Engineer: The target is a STAS/SEC14 domain-containing protein from Hymenobacter, possibly just one domain of it, and the binder is a 67-residue minibinder.

Target sequence: MILTLPAIRAQFLASPSLLRFQWNTTCTNPQAFRQGMDSVAQLIEQKNIRQALVDMNDLPSMGLDDQAWVATTWLPRVAKGAVQRVALVLPMHNMYNQLVVESLVRTERAFMNYDIQFFSNTAEAADWLLGDEPPMLAALHSEWPYSNTVSSALAS

Starting binder: SEEEALKKLEEWSPELKAIYEKMKEVDPLRAKYALNLIANAKNPEEAKKLAKKAMEYLEEAEKEAQQ

Modelled complex:
Amino acid sequence: MILTLPAIRAQFLASPSLLRFQWNTTCTNPQAFRQGMDSVAQLIEQKNIRQALVDMNDLPSMGLDDQAWVATTWLPRVAKGAVQRVALVLPMHNMYNQLVVESLVRTERAFMNYDIQFFSNTAEAADWLLGDEPPMLAALHSEWPYSNTVSSALAS
Amino acid sequence: SEEEALKKLEEWSPELKAIYEKMKEVDPLRAKYALNLIANAKNPEEAKKLAKKAMEYLEEAEKEAQQ
């Protein structure tokens, strides 16, 4: 199921309880970053998400206040949930965001019981999460682009 | 590690270590997340800004949890 959240496009699969999300390139609202992150945390809690695919390519550059908030409020909140595996697609064109994400992940790996892996693209990340479930992997890939097809035609 | 991050804070400023010890008294888990972020700051001035902001968020979260 595709979900439109503040600044974030998300996809939920009920079995095996997977949440995929990616930031929108068109977000210019500064408050939308935290509103979107709060919406993701709420989904993780309400749907008992066990697996996450996070595409960070369009992650906004975080100022120091946002970095402090993510580290102290958002990460501890989601760490209390049911998440077991997290696939992070690194922002290949934003070295600053790569460094920030890697520093935050070092803390999680030291103190959390779940597995975090880095990937260069969503296909490899999806294979790691769903490689043993080909029908669900196919559903993940086939559902994601269709809700954008109408919007892309109108934007051209 | 936590030990390496604490050594860096002490080398930068006694204030940073003092703020971290205060954070641990409020919420040990959130303090550890903040420590790694502060230790990876660009310079001592950014580290101090991060530490103060992180402490504010820890205090807000504690107040909300007690309501």

What does the site look like?

Analyst: It is mostly helical. The binder's third helix, carrying Y33, N36 and L37, lies across target residues including A71, L75, P76 and T107. Its fourth helix, carrying L50, K53 and Y57, meets the target's L64, D65, A68 and W69. All structures and binding outcomes here are computational estimates, and none has been measured.

Engineer: Each candidate changes the baseline, our best binder so far. Briefly, what does Y57N do to binding?

Analyst: It impairs predicted binding, so the baseline stays. The binder's Y57 hydrogen-bonds to target R34 and D65 and rests against D65, A68 and W69. Asparagine makes only a hydrogen bond to target T72, probably a poor substitute for the ring's reach and surface.

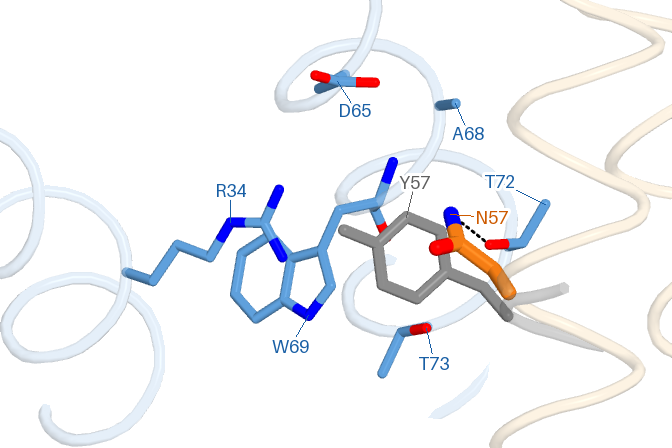
Y57N near target R34, D65, A68, W69 and T72, with the old side chain gray, the new one orange and target residues blue. Dashes in these pictures mark polar contacts in a single prediction; the text follows the consensus of the predictions, so the two can differ.

Engineer: Is E46D+L50A likely to gain or lose affinity?

Analyst: It is predicted to lose a great deal and is dropped. Both original fourth-helix residues touch the target's L64, and the candidate cannot be placed reliably. Shortening them may uncover that leucine, but their effects can't be separated.

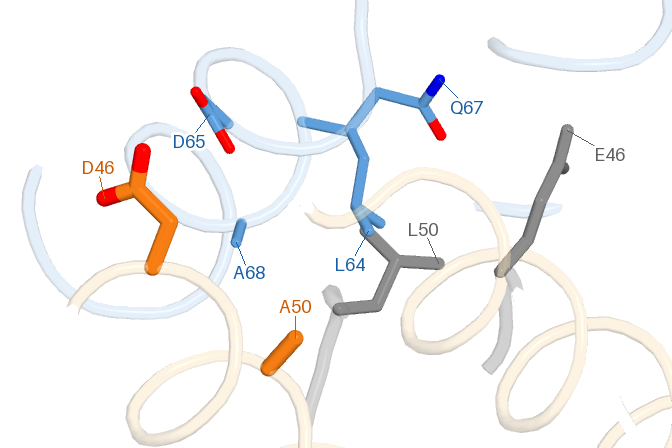
E46D+L50A with target L64, D65, Q67 and A68.

Engineer: Does L37F reduce binding?

Analyst: Yes, sharply in the prediction, so leucine stays. The binder's L37 sits against target Q67, A68 and A71. With phenylalanine there is no trustworthy binding arrangement to inspect, so I can only infer that this baseline accommodates the ring poorly.

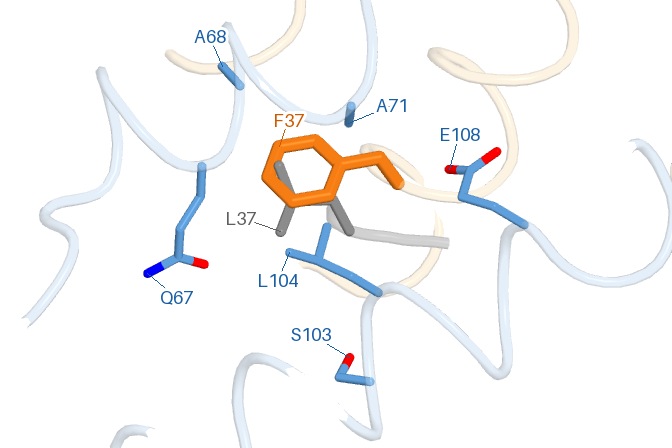
L37F with target Q67, A68, A71, S103 and L104.

Engineer: In what direction, if any, would L50F move binding?

Analyst: Far downward, as modelled, and it is set aside. The binder's L50 lies against target L64, while the candidate has no dependable placement. Phenylalanine is also hydrophobic, which suggests that shape matters here.

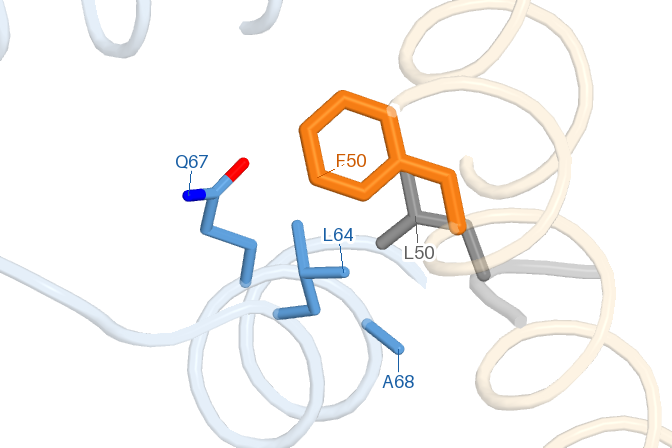
L50F laid onto the earlier design's pose, with target L64, Q67 and A68.

Engineer: Does K49E weaken the interaction?

Analyst: No, the interaction is predicted to tighten, and K49E enters the baseline. Lysine and glutamate both touch target L64. Elsewhere, binder N36 picks up target F111 while binder N40 leaves target S103. No new salt bridge to the target appears, and the contacts don't really explain the gain.

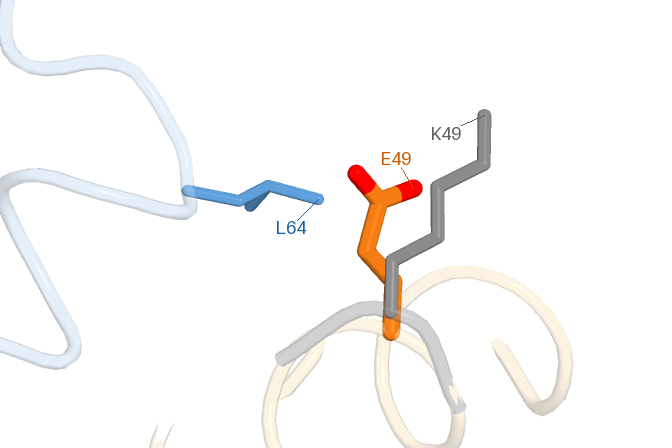
K49E beside target L64.

Engineer: What about L37M on that baseline?

Analyst: It badly impairs computed binding and is not kept. Methionine preserves leucine's contacts with target A68 and A71 but loses Q67. A flexible, unbranched chain may fill the space less snugly, though that is a small difference for so large a drop.

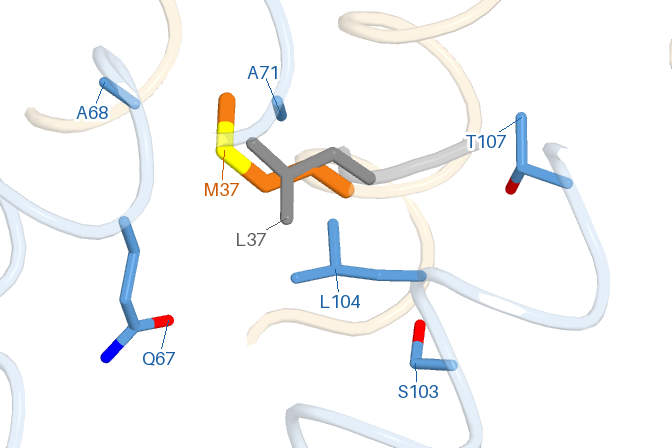
L37M with target Q67, A68, A71, S103, L104 and T107.

Engineer: Assess E46Q+Y57Q for a gain or loss of affinity.

Analyst: A loss is expected, so the baseline holds. The binder adopts a different pose, with position 46 moving from target L64 to L99. Its Q57 touches target G63 and L64 and hydrogen-bonds to the L64 backbone, giving up all of tyrosine's partners. That fits Y57 being an anchor, although E46Q could contribute.

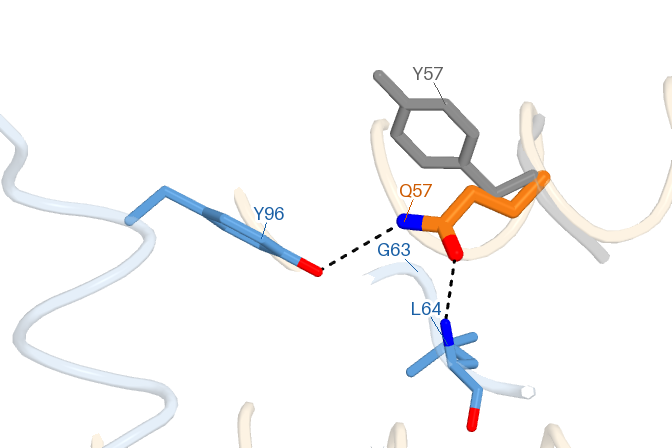
Y57Q with target G63, L64 and Y96, the old binder laid onto the new pose.

Engineer: Does A34V in the binder reduce binding?

Analyst: Yes, the predicted reduction is large, and alanine stays. It only grazes target T72 from the third helix, yet the valine version yields no reliable complex. There may be little room for a branched side chain, and valine also suits helices less well.

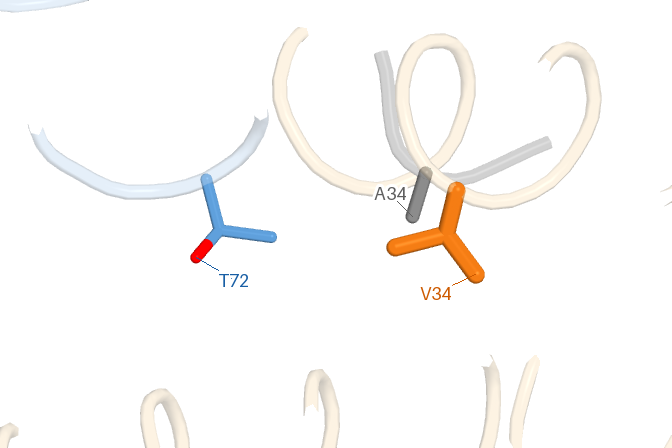
A34V beside target T72.

Engineer: Which way, if at all, would N36F+L58I move binding?

Analyst: Upward in the prediction, and both changes join the baseline. The binder's N36 touches target T107 and F111, whereas F36 touches T107 and A110. Position 58 meets target T72 with either side chain, and binder N40 regains target S103. A ring plausibly suits the largely nonpolar patch by position 36, but neither change can take sole credit.

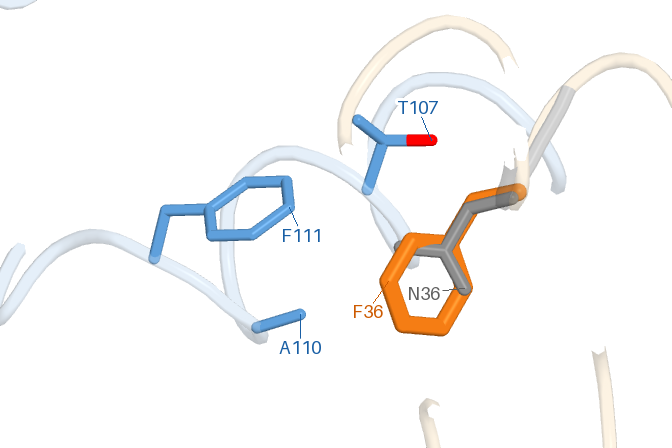
N36F with target T107, A110 and F111.

Engineer: Does K32W+Y33K weaken the interaction?

Analyst: Yes, severely according to the prediction, so it is discarded. Tryptophan extends position 32's contact from target F111 to T107 and A110. Lysine at 33 keeps target P76 and forms a salt bridge with E108, but loses tyrosine's contacts with L75, T107 and F111. Binder F36 also loses target A110, and binder L37 loses A68 and A71. The new contacts, including a hydrogen bond from binder N40 to target S103, apparently can't replace that packing, whichever change disrupts it.

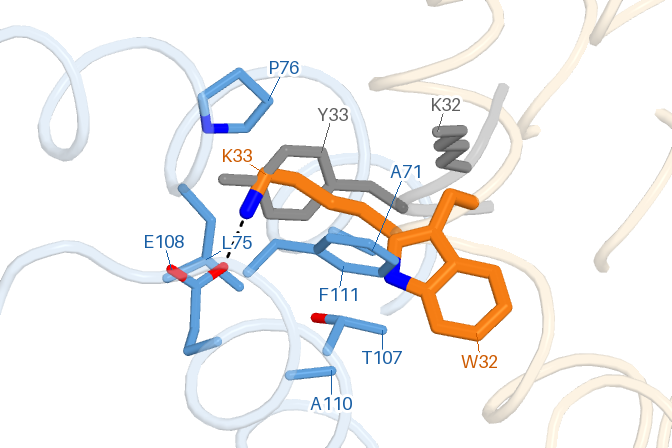
K32W+Y33K with target L75, P76, T107, E108, A110 and F111.

Engineer: Briefly, what does L37F do on the present baseline?

Analyst: It improves predicted binding and is carried forward. Compared with leucine, the ring keeps target Q67 and A71, leaves A68, and reaches S103, L104 and T107, with a backbone hydrogen bond to T107. Binder Y33 trades its target T107 contact for a hydrogen bond to E108, and binder N40 now hydrogen-bonds to the target's S103 backbone.

The same change fares very badly in the starting binder. The difference is K49E+N36F+L58I, which perhaps seats the helix so that the ring can bridge the target's helices. Which of those changes matters is unresolved.

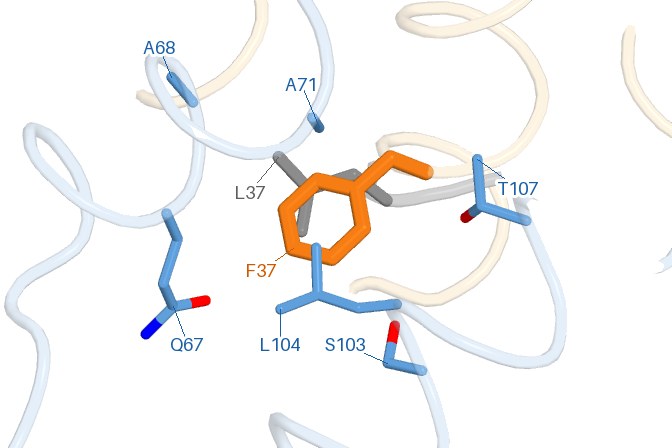
L37F with target Q67, A68, A71, S103, L104 and T107.

Engineer: Is E49I+I58H likelier to gain affinity or lose it?

Analyst: The prediction is a heavy loss, leaving the baseline unchanged. Binder E49 touches target L64 and binder I58 by now only brushes T72, while neither replacement holds a lasting contact. Binder D27 and L29 engage target K80, but binder R30 loses its hydrogen bond to the T72 backbone and binder F37 loses S103. The binder seems to shift, and either change could be responsible.

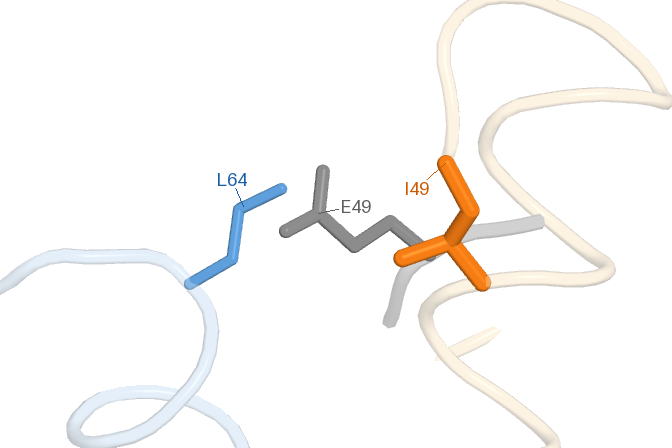
E49I beside target L64.

Engineer: Does L50P reduce binding?

Analyst: Yes, computed binding falls steeply, and leucine remains. In place of its contact with target L64, there is no credible docked arrangement. Proline lacks the backbone hydrogen-bond donor a helix needs and may distort the fourth helix. With the earlier replacements, this suggests a position that needs leucine's particular fit.

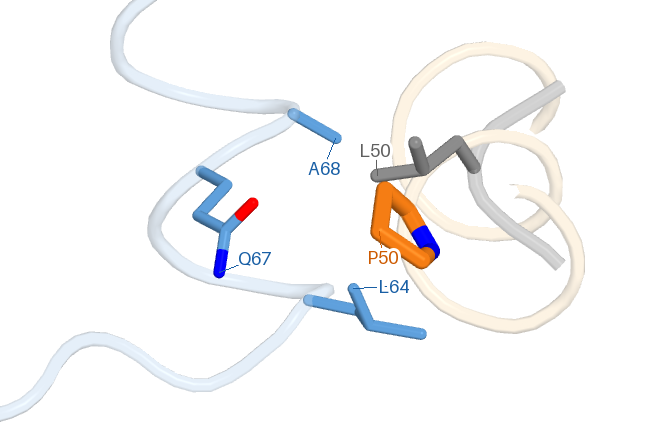
L50P laid onto the earlier design's pose, with target L64, Q67 and A68.

Engineer: Where would F36E take binding?

Analyst: Downward, as modelled, so F36 stays. Glutamate touches the same target residues that phenylalanine does on this baseline: T107, A110 and F111. However, the hydrogen bonds from binder Y33 to target E108 and from binder F37 to target T107 disappear. A charged group probably suits this patch less well than a ring.

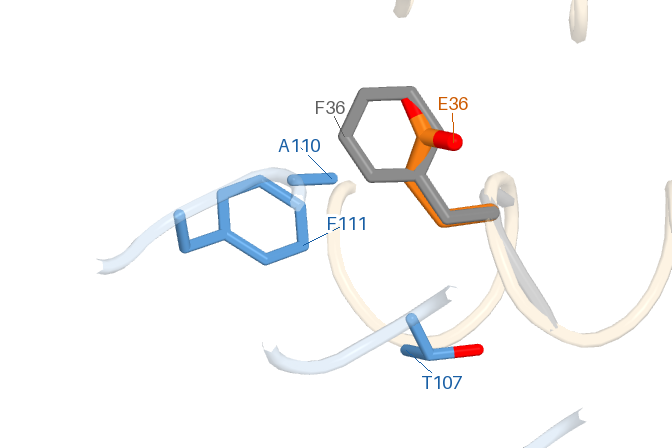
F36E with target T107, A110 and F111.

Engineer: Does K53Y weaken the interaction?

Analyst: No, the predicted interaction is essentially unaffected, and the baseline keeps lysine. The binder's K53 lies against target D65 and forms a salt bridge with it. Tyrosine gives up the bridge but covers target L64 as well as D65. Hydrogen bonds from binder Y33, N40 and Y57 to target E108, R106 and D65, respectively, also go. The ring's extra surface may offset those losses.

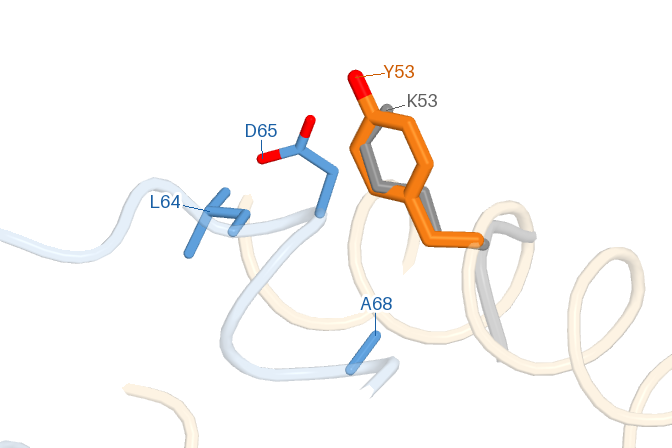
K53Y with target L64, D65 and A68.

Engineer: And K53M?

Analyst: It impairs modelled binding and is not adopted. Methionine touches target L64, D65 and A68 without a salt bridge, and binder F37 slips from target S103 and T107 toward A68. Since tyrosine does without the bridge, lost charge is unlikely to be the whole reason. The disturbance at F37 may matter more.

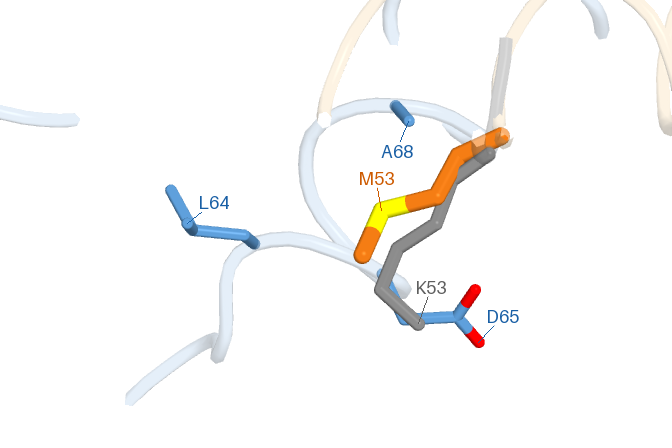
K53M with target L64, D65 and A68.

Engineer: Assess whether F37H is likely to gain or lose affinity.

Analyst: A large loss is predicted, so phenylalanine stays. Histidine still touches target Q67, A71 and L104 and hydrogen-bonds to Q67 and S103, but it loses T107 entirely. Binder N40 also loses its bond to the target's S103 backbone. The smaller, more polar ring probably fills this space less well, despite its hydrogen bonds.

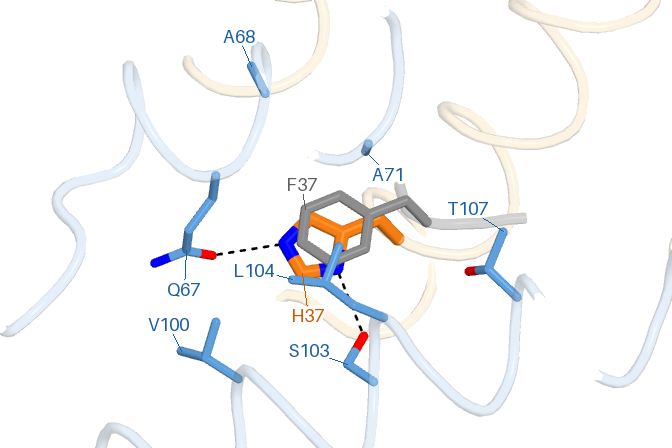
F37H with target Q67, A71, S103, L104 and T107.

Engineer: Does R30L+E49A reduce binding?

Analyst: Yes, greatly in the prediction, and the baseline stands. Binder R30 hydrogen-bonds to the target's T72 backbone, despite the like charge of target K80 nearby, and binder E49 touches target L64. The candidate's placement is too uncertain to read. Leucine cannot make that side-chain hydrogen bond and alanine has less reach, so either change could hurt.

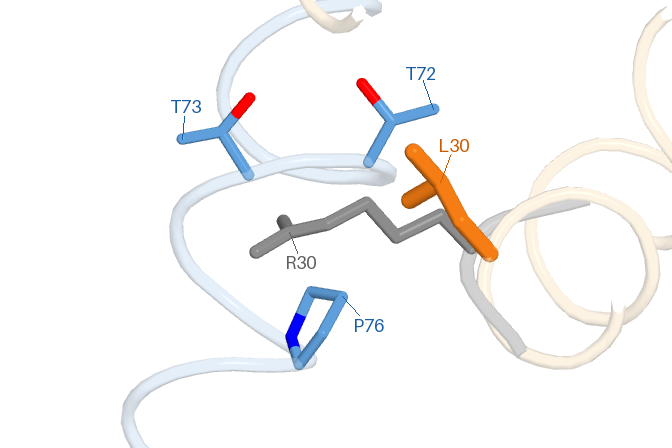
R30L laid onto the earlier design's pose, with target T72, T73 and P76.

Engineer: Which design comes out best overall?

Analyst: The one carrying N36F+L37F+K49E+L58I. It is predicted to bind far better than the start, with a confidently modelled interface.

Final binder: SEEEALKKLEEWSPELKAIYEKMKEVDPLRAKYALFFIANAKNPEEAKELAKKAMEYIEEAEKEAQQ

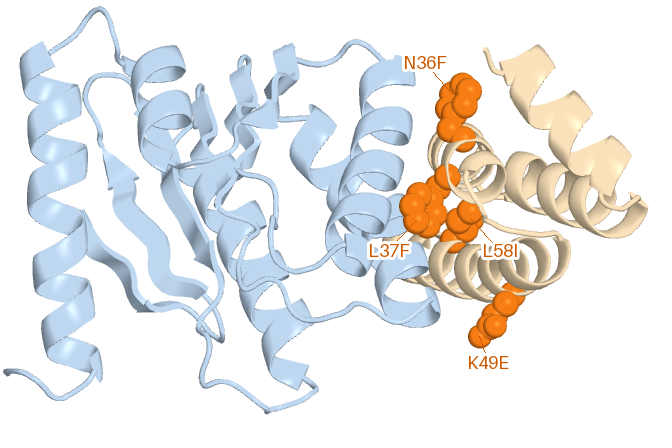
The final complex, with the target pale blue, the binder pale orange and the side chains that differ from the start as orange spheres.

Engineer: So what does this target want from a binder?

Analyst: On the binder's third helix, the predictions favor an aromatic cluster. Y33 covers target L75, P76 and F111, and F36 covers target T107, A110 and F111. F37 spans from target Q67 and A71 to L104 and T107, though its benefit appears only with the other kept changes in place. Binder R30 and N40 add hydrogen bonds, and binder position 34 does better as alanine than as valine.

On the fourth helix, they favor L50 against target L64, with glutamate beside it at 49, and Y57 reaching target R34, D65 and W69. Binder position 53 accepts lysine or tyrosine near target D65.

They disfavor small polar replacements for the binder's rings, a negative charge at 36, methionine at 37 or 53, and bulk or proline at 50. Close nonpolar fit generally seems worth more here than an added hydrogen bond or salt bridge.